# Engineering an antibody Fv against a Streptomyces protein

The target is a peptidoglycan binding-like domain-containing protein from Streptomyces.

Target sequence: MLTGGTLVAALVLAGAPALATPQHSAAQPVRAVTHGSVDVCNFTKSRPTLKLGSSGSAVRQAQCYLNHSLTGRDLAVDGQFGPVTQQATLRFQQCAGIGVDGVVAAQTWSFLVFWGNSTAFVC

Starting Fv, each chain numbered sequentially: VH: DVQLQESGPSLVKPSQTLSLTCSVTGDSITRNIVSWIRKFPGNRLEYMGFVLSEGSTFYNPSLKSRISITRDTSKNQYYLDLNSVTTEDTATYYCANRSKDYWGQGTLVTVSA VL: DIVLTQSPATLSVTPGNSVSLSCRASQSVSKYLHWYQQKSHESPRLLIKYASTLESGIPSRFSGSGSGTDFTLSINSVETEDFGMYFCQQRLNPTLTFGGGTKLEIK

Modelled complex:
Amino acid sequence: MLTGGTLVAALVLAGAPALATPQHSAAQPVRAVTHGSVDVCNFTKSRPTLKLGSSGSAVRQAQCYLNHSLTGRDLAVDGQFGPVTQQATLRFQQCAGIGVDGVVAAQTWSFLVFWGNSTAFVC
Amino acid sequence: DVQLQESGPSLVKPSQTLSLTCSVTGDSITRNIVSWIRKFPGNRLEYMGFVLSEGSTFYNPSLKSRISITRDTSKNQYYLDLNSVTTEDTATYYCANRSKDYWGQGTLVTVSA
Amino acid sequence: DIVLTQSPATLSVTPGNSVSLSCRASQSVSKYLHWYQQKSHESPRLLIKYASTLESGIPSRFSGSGSGTDFTLSINSVETEDFGMYFCQQRLNPTLTFGGGTKLEIK
């Protein structure tokens, strides 16, 4: 359950050695601790307000989170907040049930961090 | 337009699992994001978590080891399971649509021996 | 968790007078603060979203103000149907939290 091998420990049956999976099935445990100390996106820890026309590392960070949060989305992680990034932001906001304005401010950042590091998509 | 209704037992014994159903009716052009909220005696509200219609969840960390929120989209029903209950889990339980703030009537669950 | 502290715990008012209810957050929630009303034997009802935006169908005597950590719900000329509990709720992050509530009661 540590690294990629996914299924190494699934068989820690009665008396078995201890390093078994958390299962991620509907029947069993917790969403494994996939967030917290490890972030899948590592361009910057800065959280400025981003909107159409913004550029830089924080835009790359948001684009990375959007790609991890939305099915069928493959944004160029180019650090340019253009119309395609804005459209992805709007879709994310609607699916996450937060304010829909196409602007990445404090609320959208906190939900991007959560969903971007989730094992599931927001939509 | 959207209506929510909680159902389930009103009395649960300690150490058992509390299981509730939220039935959702009516049409909505927005996706359902169903939340569970509880109100303790003394009027304190606690947000328990939510489930998306496609099954993704968020759980309040204070409940994470005991809570499960699931759904059956064919029945438009959403479920709360809270394991290993104690008398401190006595509360009125609400389901709500997170996006539109439609709330069910609430159901009182008493945990008592 | 973001803690919301509401004051006063109880507010007694004669109908026709105006009141203000306070909500203070343990850290900035920007504008992502909503206000709910809950009357006896009813479900909560959304009054104000995003600190100051009146929800559709809510009387204009209700208004909200504030940003960051300090928020106010104002009721101009309280009516008898306004008595009940009032809760603030932050929606900045996925772990939503509520204030402890203010009970508005007849003086």
């Amino acid at each position: 359950m540590l690294t990629g091998g996914t299924l190494v420990a699934a068989l820690v049956l009665a008396g078995a050695p201890a390093l078994a999976t958390p299962q991620h099935s509907a029947a069993q445990p917790v969403r494994a601790v996939t967030h917290g100390s490890v972030d899948v996106c590592n361009f910057t820890k800065s959280r400025p307000t981003l909107k159409l026309g913004s550029s830089g590392s924080a835009v790359r960070q948001a684009q990375c989170y959007l790609n991890h949060s939305l099915t069928g989305r493959d944004l160029a992680v180019d650090g340019q907040f253009g119309p395609v990034t804005q459209q992805a932001t709007l879709r994310f906001q609607q699916c996450a049930g937060i304010g829909v304005d196409g602007v990445v401010a404090a609320q959208t950042w906190s939900f991007l961090v959560f969903w971007g590091n989730s094992t599931a998509f927001v939509c | 337009d959207v209506q929510l209704q909680e159902s389930g037992p009103s009395l649960v014994k300690p150490s058992q699992t509390l299981s509730l159903t939220c039935s959702v009716t009516g049409d909505s052009i927005t996706r359902n994001i169903v939340s569970w909220i509880r109100k303790f005696p003394g009027n304190r509200l606690e947000y328990m978590g939510f489930v998306l219609s496609e099954g993704s969840t968020f759980y309040n960390p204070s409940l994470k080891s005991r809570i499960s929120i699931t759904r059956d989209t064919s029945k438009n029903q959403y479920y709360l399971d809270l394991n290993s209950v104690t008398t401190e889990d006595t509360a009125t339980y609400y389901c709500a649509n997170r996006s539109k703030d439609y709330w069910g009537q609430g159901t009182l669950v008493t945990v008592s021996a | 968790d973001i803690v919301l502290t509401q004051s006063p715990a109880t507010l007694s008012v004669t109908p026709g007078n105006s009141v203000s209810l306070s909500c203070r957050a343990s850290q900035s929630v920007s504008k992502y603060l909503h206000w709910y009303q809950q009357k006896s034997h009813e479900s909560p009802r959304l009054l104000i979203k995003y600190a100051s935006t009146l929800e559709s169908g809510i009387p204009s005597r209700f208004s909200g103000s504030g940003s960051g950590t300090d928020f106010t719900l104002s009721i101009n000329s309280v009516e008898t149907e306004d008595f009940g509990m009032y809760f603030c709720q932050q929606r900045l992050n996925p772990t939503l939290t509520f204030g402890g509530g203010t009970k508005l009661e007849i003086k």

All structures and binding effects here are computed rather than measured.

## Design 1

Following light-chain T to N at position 95, the Fv is predicted to bind more tightly than the starting reference. Neither residue at this CDR-L3 position keeps a steady target contact, so although the pose shifts, the contacts leave the gain unexplained. This design becomes the reference, on which further mutations are made.

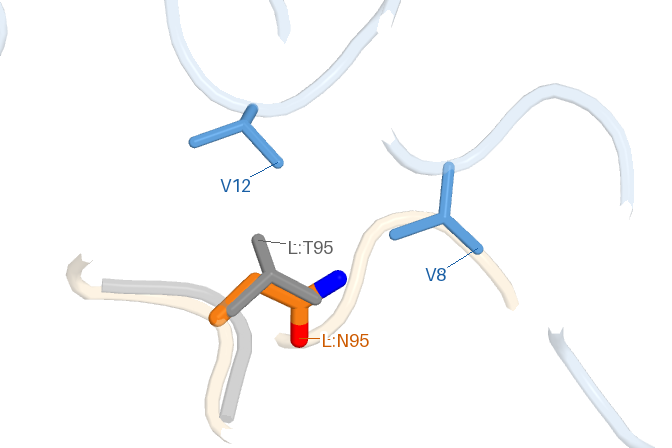
Light-chain T (gray, overlaid on the new pose) to N (orange) at position 95, with target V8 and V12 (blue). Throughout, dashed lines are the polar contacts of just the one model drawn; some don't hold up in repeat predictions, and the text doesn't count them.

## Design 2

Light-chain N to G at position 93 yields a binder expected to grip about as firmly as the reference. Both residues only graze target S110 and F111, suggesting that the amide contributes little. Light-chain L92 stops packing against target Q107, and the reference stays.

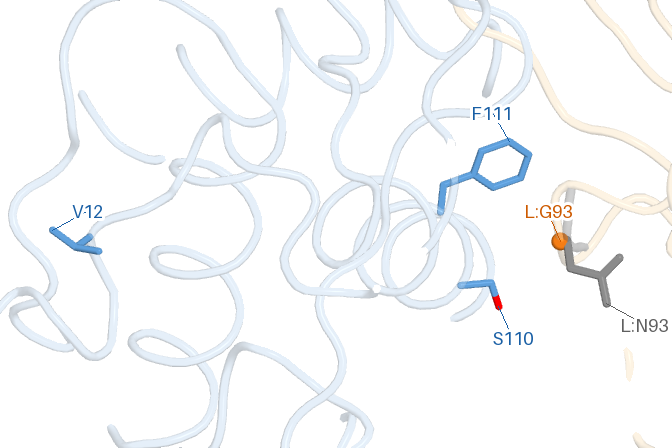
Light-chain N to G at position 93, with target V12, S110 and F111.

## Design 3

Heavy-chain R to Y at position 31, together with light-chain Y to G at position 32, is computed to be far worse than the reference. Previously, the arginine rests against target C95 and hydrogen-bonds to the C95 and V122 backbones, while the light-chain tyrosine meets target Q107. The mutant cannot be placed reliably, so its contacts are unknown and neither mutation alone can be blamed. Both are dropped.

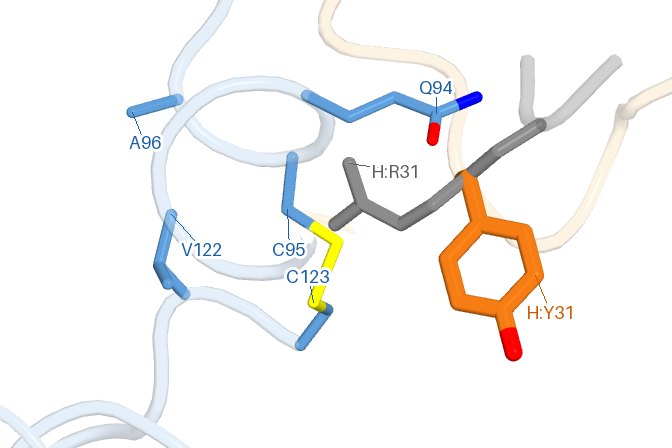
Heavy-chain R to Y at position 31, with target C95 and V122.

## Design 4

By the model's reckoning, heavy-chain R to F at position 98 makes a stronger binder than the reference. The CDR-H3 arginine lies against target F111, whereas phenylalanine finds no lasting partner. Removing a charge beside a nonpolar ring may help, but no new contact explains the gain. This design becomes the reference.

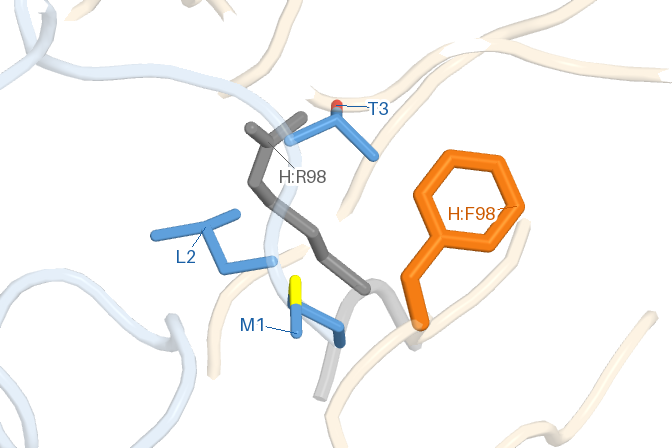
Heavy-chain R to F at position 98, overlaid, with target M1, L2 and T3.

## Design 5

Relative to the reference, light-chain S to R at position 30 greatly weakens the predicted association. Either residue at this CDR-L1 position merely brushes target A106, yet the Fv adopts a different pose. Local contacts do not account for the loss, and serine stays.

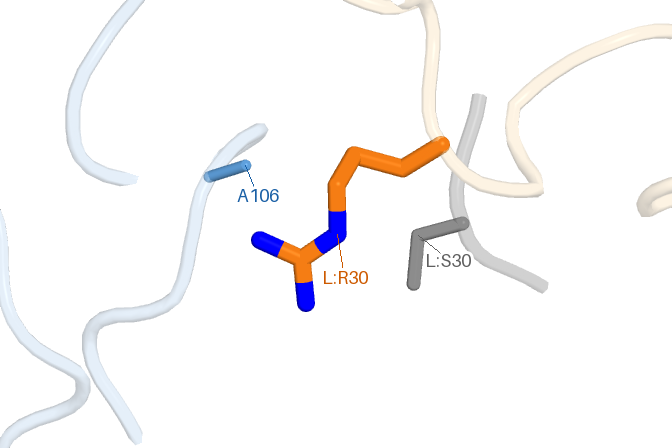
Light-chain S to R at position 30, with target A106.

## Design 6

The modeled complex suggests that heavy-chain T to V at position 57 leaves binding about level with the reference. These similarly shaped residues scarcely reach target F114 from CDR-H2, so exchanging a hydroxyl for a methyl seems to matter little here. The reference stands.

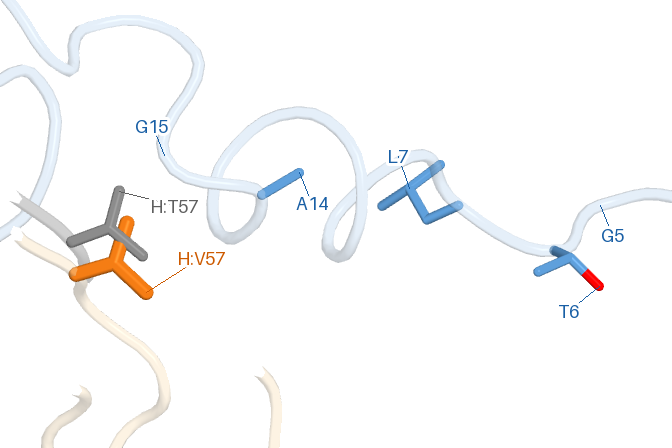
Heavy-chain T to V at position 57, with target G5, T6 and L7.

## Design 7

Following light-chain Y to N at position 32, the Fv is predicted to bind far less tightly than the reference. The CDR-L1 tyrosine covers target A106 and Q107, while asparagine reaches only Q107. A broad ring probably fits this helical surface better than a short polar amide. Tyrosine stays.

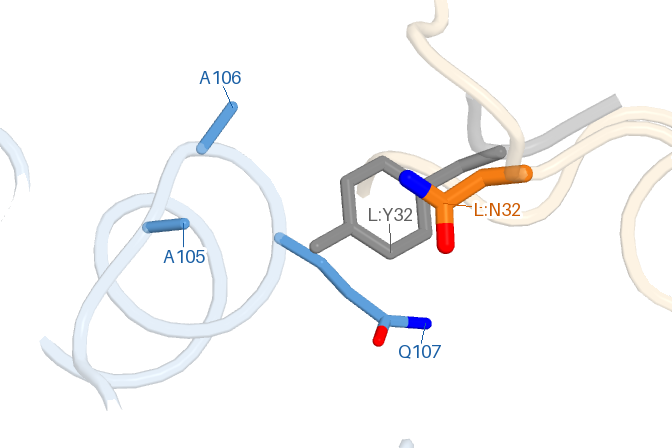
Light-chain Y to N at position 32, with target A105, A106 and Q107.

## Design 8

Combining light-chain Y to L at position 32 and R to M at position 91 yields a binder expected to grip far less firmly than the reference. In a different pose, leucine retains target Q107 but loses A106, while methionine preserves arginine's backbone hydrogen bond to Q107. The lost packing echoes design 7, though the two mutations' effects cannot be separated. Neither is kept.

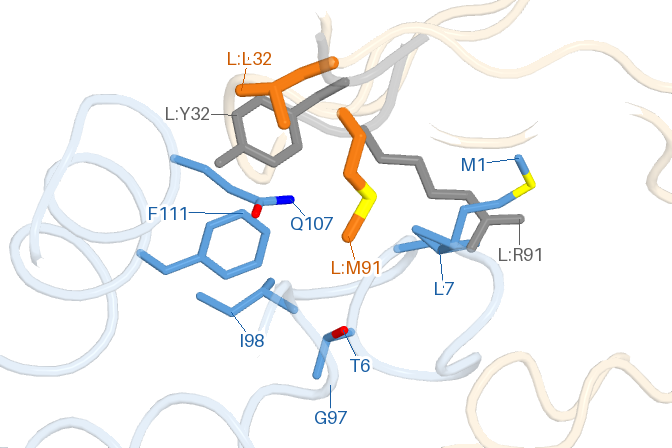
Light-chain Y to L at position 32 and R to M at position 91, overlaid, with target G97, Q107 and F111.

## Design 9

Heavy-chain S to L at position 56 is computed to be worse than the reference. Leucine keeps serine's contact with target W115 and adds A120, but nearby heavy-chain L52 loses target V122. The extra bulk may unseat CDR-H2, so the added contact brings no net benefit. The mutation is discarded.

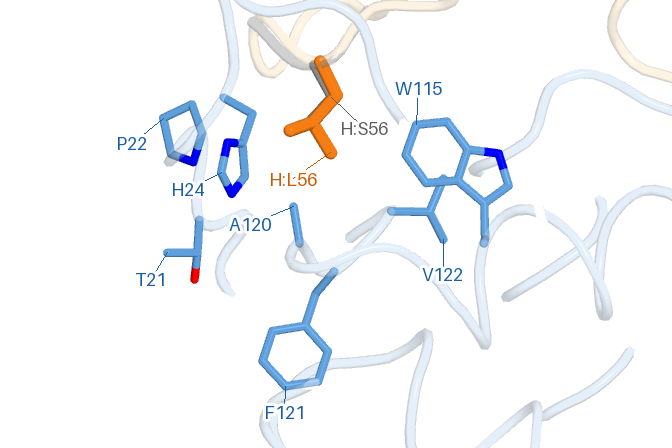
Heavy-chain S to L at position 56, overlaid, with target W115, A120 and V122.

## Design 10

By the model's reckoning, heavy-chain F to R at position 58 makes a much weaker binder than the reference. Both residues lie against target F114, but a flexible, charged side chain is probably a poor substitute for an aromatic partner. CDR-H2 keeps its phenylalanine.

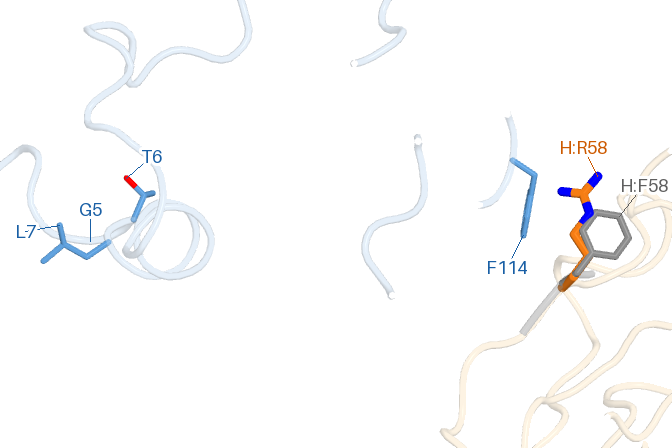
Heavy-chain F to R at position 58, with target F114.

## Design 11

Relative to the reference, heavy-chain S to A at position 56 strengthens the predicted association. Alanine, like serine, sits against target W115. Given leucine's result, this site appears to favor a side chain that is both nonpolar and small. This design becomes the reference.

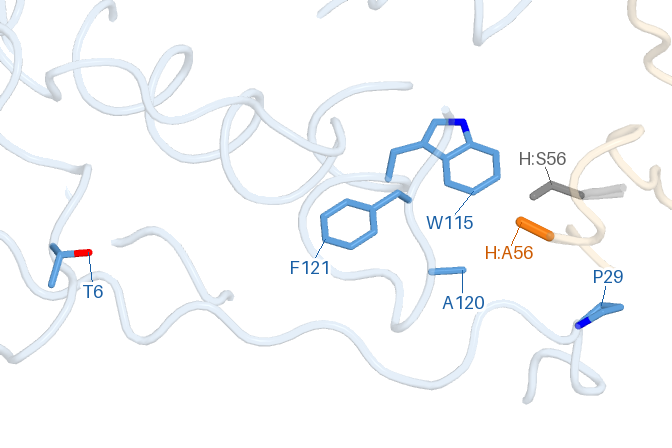
Heavy-chain S to A at position 56, with target W115, A120 and F121.

## Design 12

The modeled complex suggests that heavy-chain E to G at position 54 binds much like the reference. Glutamate's faint contacts with target A27, V122 and C123 disappear. Heavy-chain R31 trades its interactions with target C95 and V122 for packing against Q94, and heavy-chain L52 gains target A96. These changes may offset one another, and the reference stays.

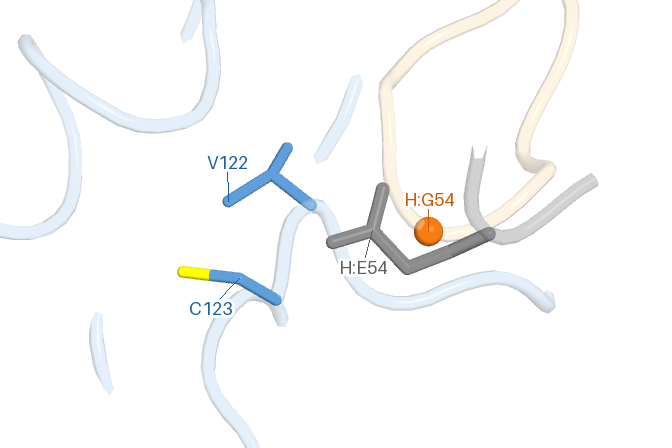
Heavy-chain E to G at position 54, with target V122 and C123.

## Design 13

Following light-chain N to G at position 93, now in a newer background, the Fv is predicted to bind about as tightly as the reference. Contact with target S110 and F111 remains marginal. Light-chain L92 loses its backbone hydrogen bond to S110 without evident cost. Glycine is not adopted.

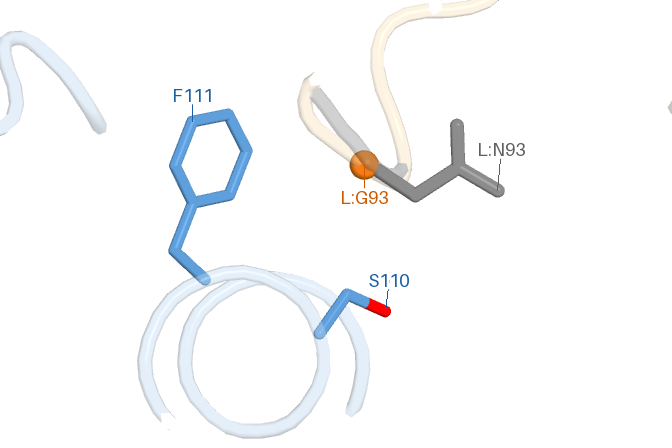
Light-chain N to G at position 93, overlaid, with target S110 and F111.

## Design 14

Light-chain L to R at position 92 yields a binder expected to grip far less firmly than the reference. Arginine keeps the packing against target A106 and the backbone hydrogen bond to S110 but loses Q107, while light-chain P94 gains target S110. Design 2 tolerates losing the same Q107 contact, so arginine's charge or length is the likelier problem. Leucine stays.

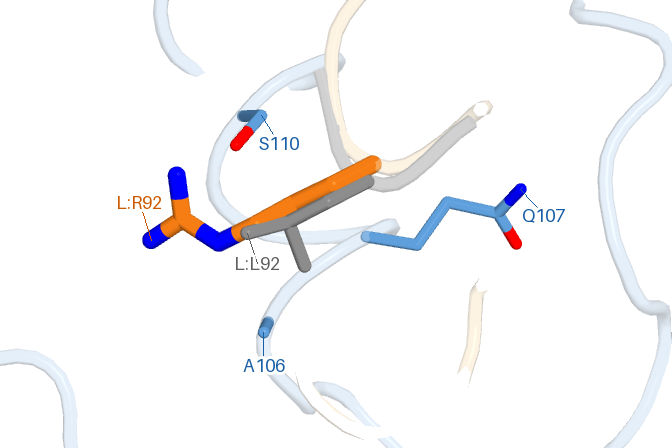
Light-chain L to R at position 92, with target A106, Q107 and S110.

## Design 15

Heavy-chain S to R at position 99, together with light-chain R to K at position 91, is computed to be roughly equivalent to the reference. Heavy-chain position 99 loses its slight contact with target G97, while the lysine hydrogen-bonds to the G97 backbone and keeps its own backbone bond to Q107.

Elsewhere, heavy-chain R31 releases target C95 and V122, heavy-chain L52 gains target A96, and heavy-chain E54 settles against target V122 and C123. Gains and losses appear to balance, and neither mutation is kept.

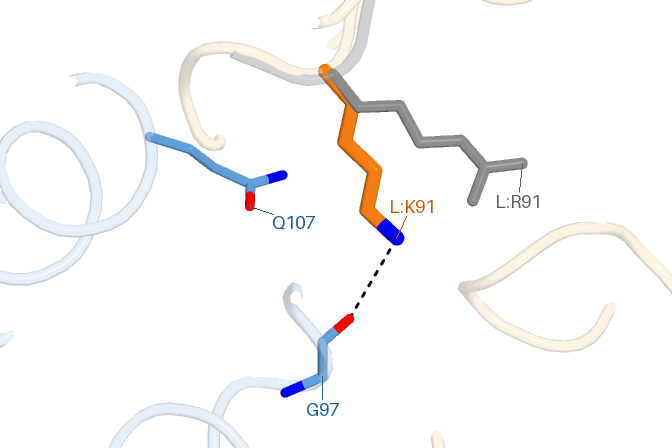
Light-chain R to K at position 91, with target G97 and Q107.

## Design 16

By the model's reckoning, heavy-chain T to V at position 57 with light-chain N to T at position 93 makes a stronger binder than the reference. Heavy-chain T57 hydrogen-bonds to the target V30 backbone. Valine instead packs against target V30 and A32 and pairs backbone to backbone with target R31 and V33, consistent with its preference for strands. Heavy-chain G55 also pairs with target R31, while heavy-chain F50 and T70 gain target F114 and V30, respectively.

Light-chain position 93 still only skims target S110 and F111. However, valine alone is neutral in design 6's earlier background, so neither mutation can take sole credit. Both enter the reference.

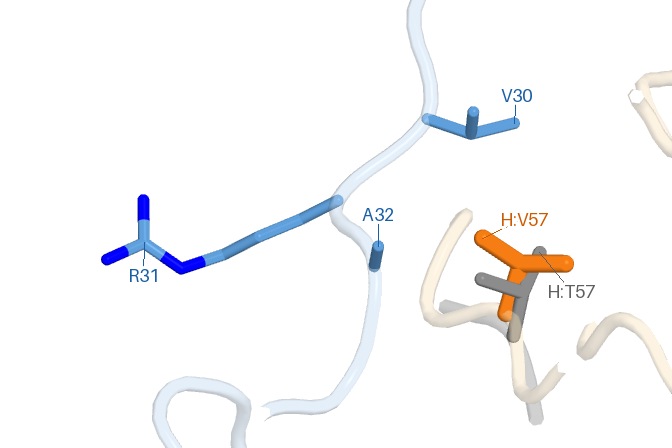
Heavy-chain T to V at position 57, overlaid, with target V30, R31 and A32.

## Design 17

Relative to the reference, light-chain R to S at position 91 leaves the predicted association about the same. Serine retains the backbone hydrogen bond to target Q107 and adds a side-chain bond. With lysine also tolerated in design 15, the backbone may matter most here. The reference stays.

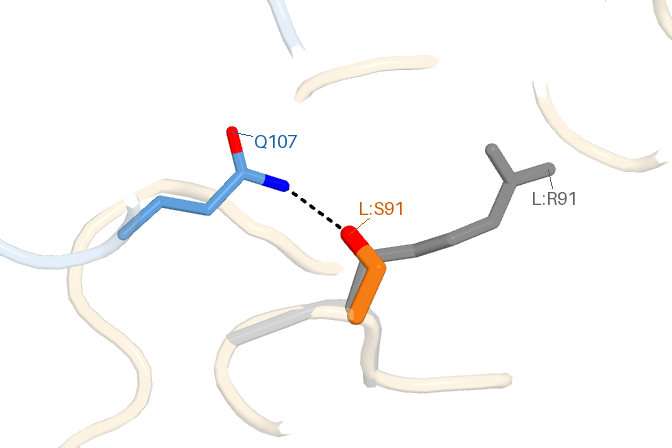
Light-chain R to S at position 91, with target Q107.

## What the predictions favor

Design 16 is the best overall, with a confidently modeled interface and far better predicted binding than the start. It carries heavy-chain A56, V57 and F98 and light-chain T93 and N95.

Final sequence: VH: DVQLQESGPSLVKPSQTLSLTCSVTGDSITRNIVSWIRKFPGNRLEYMGFVLSEGAVFYNPSLKSRISITRDTSKNQYYLDLNSVTTEDTATYYCANFSKDYWGQGTLVTVSA VL: DIVLTQSPATLSVTPGNSVSLSCRASQSVSKYLHWYQQKSHESPRLLIKYASTLESGIPSRFSGSGSGTDFTLSINSVETEDFGMYFCQQRLTPNLTFGGGTKLEIK

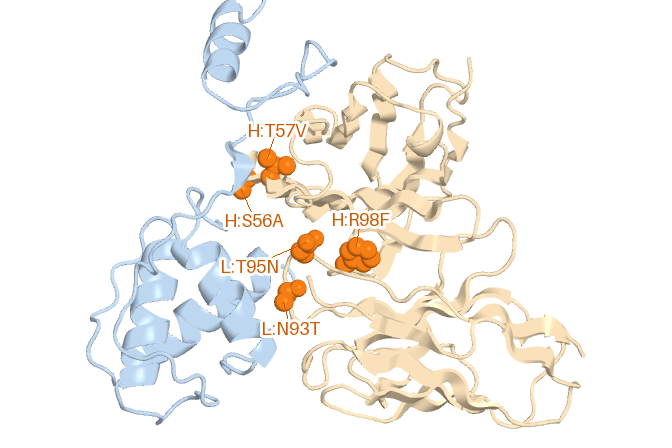
The final complex, with the target pale blue, the binder pale orange and mutated side chains as orange spheres.

In the light chain, the predictions favor aromatic Y32 and nonpolar L92 against target A106 and Q107, while P94 meets target F111 and F114. Positions 91 and 93 appear more permissive.

In the heavy chain, they favor aromatic F58 against target F114, small A56 against W115, and phenylalanine over arginine at position 98. Heavy-chain V57, favored alongside light-chain T93, pairs with the target strand. Other heavy-chain contacts are not tested individually: F50 and L52 meet target W115, R31 bonds to the target C95 and V122 backbones, and framework T70, R71, T73 and Y79 engage the target loop from H24 to V30.

The predictions argue against arginine at light-chain 30 or 92 or heavy-chain 58, bulk at heavy-chain 56, and removal of the ring at light-chain 32.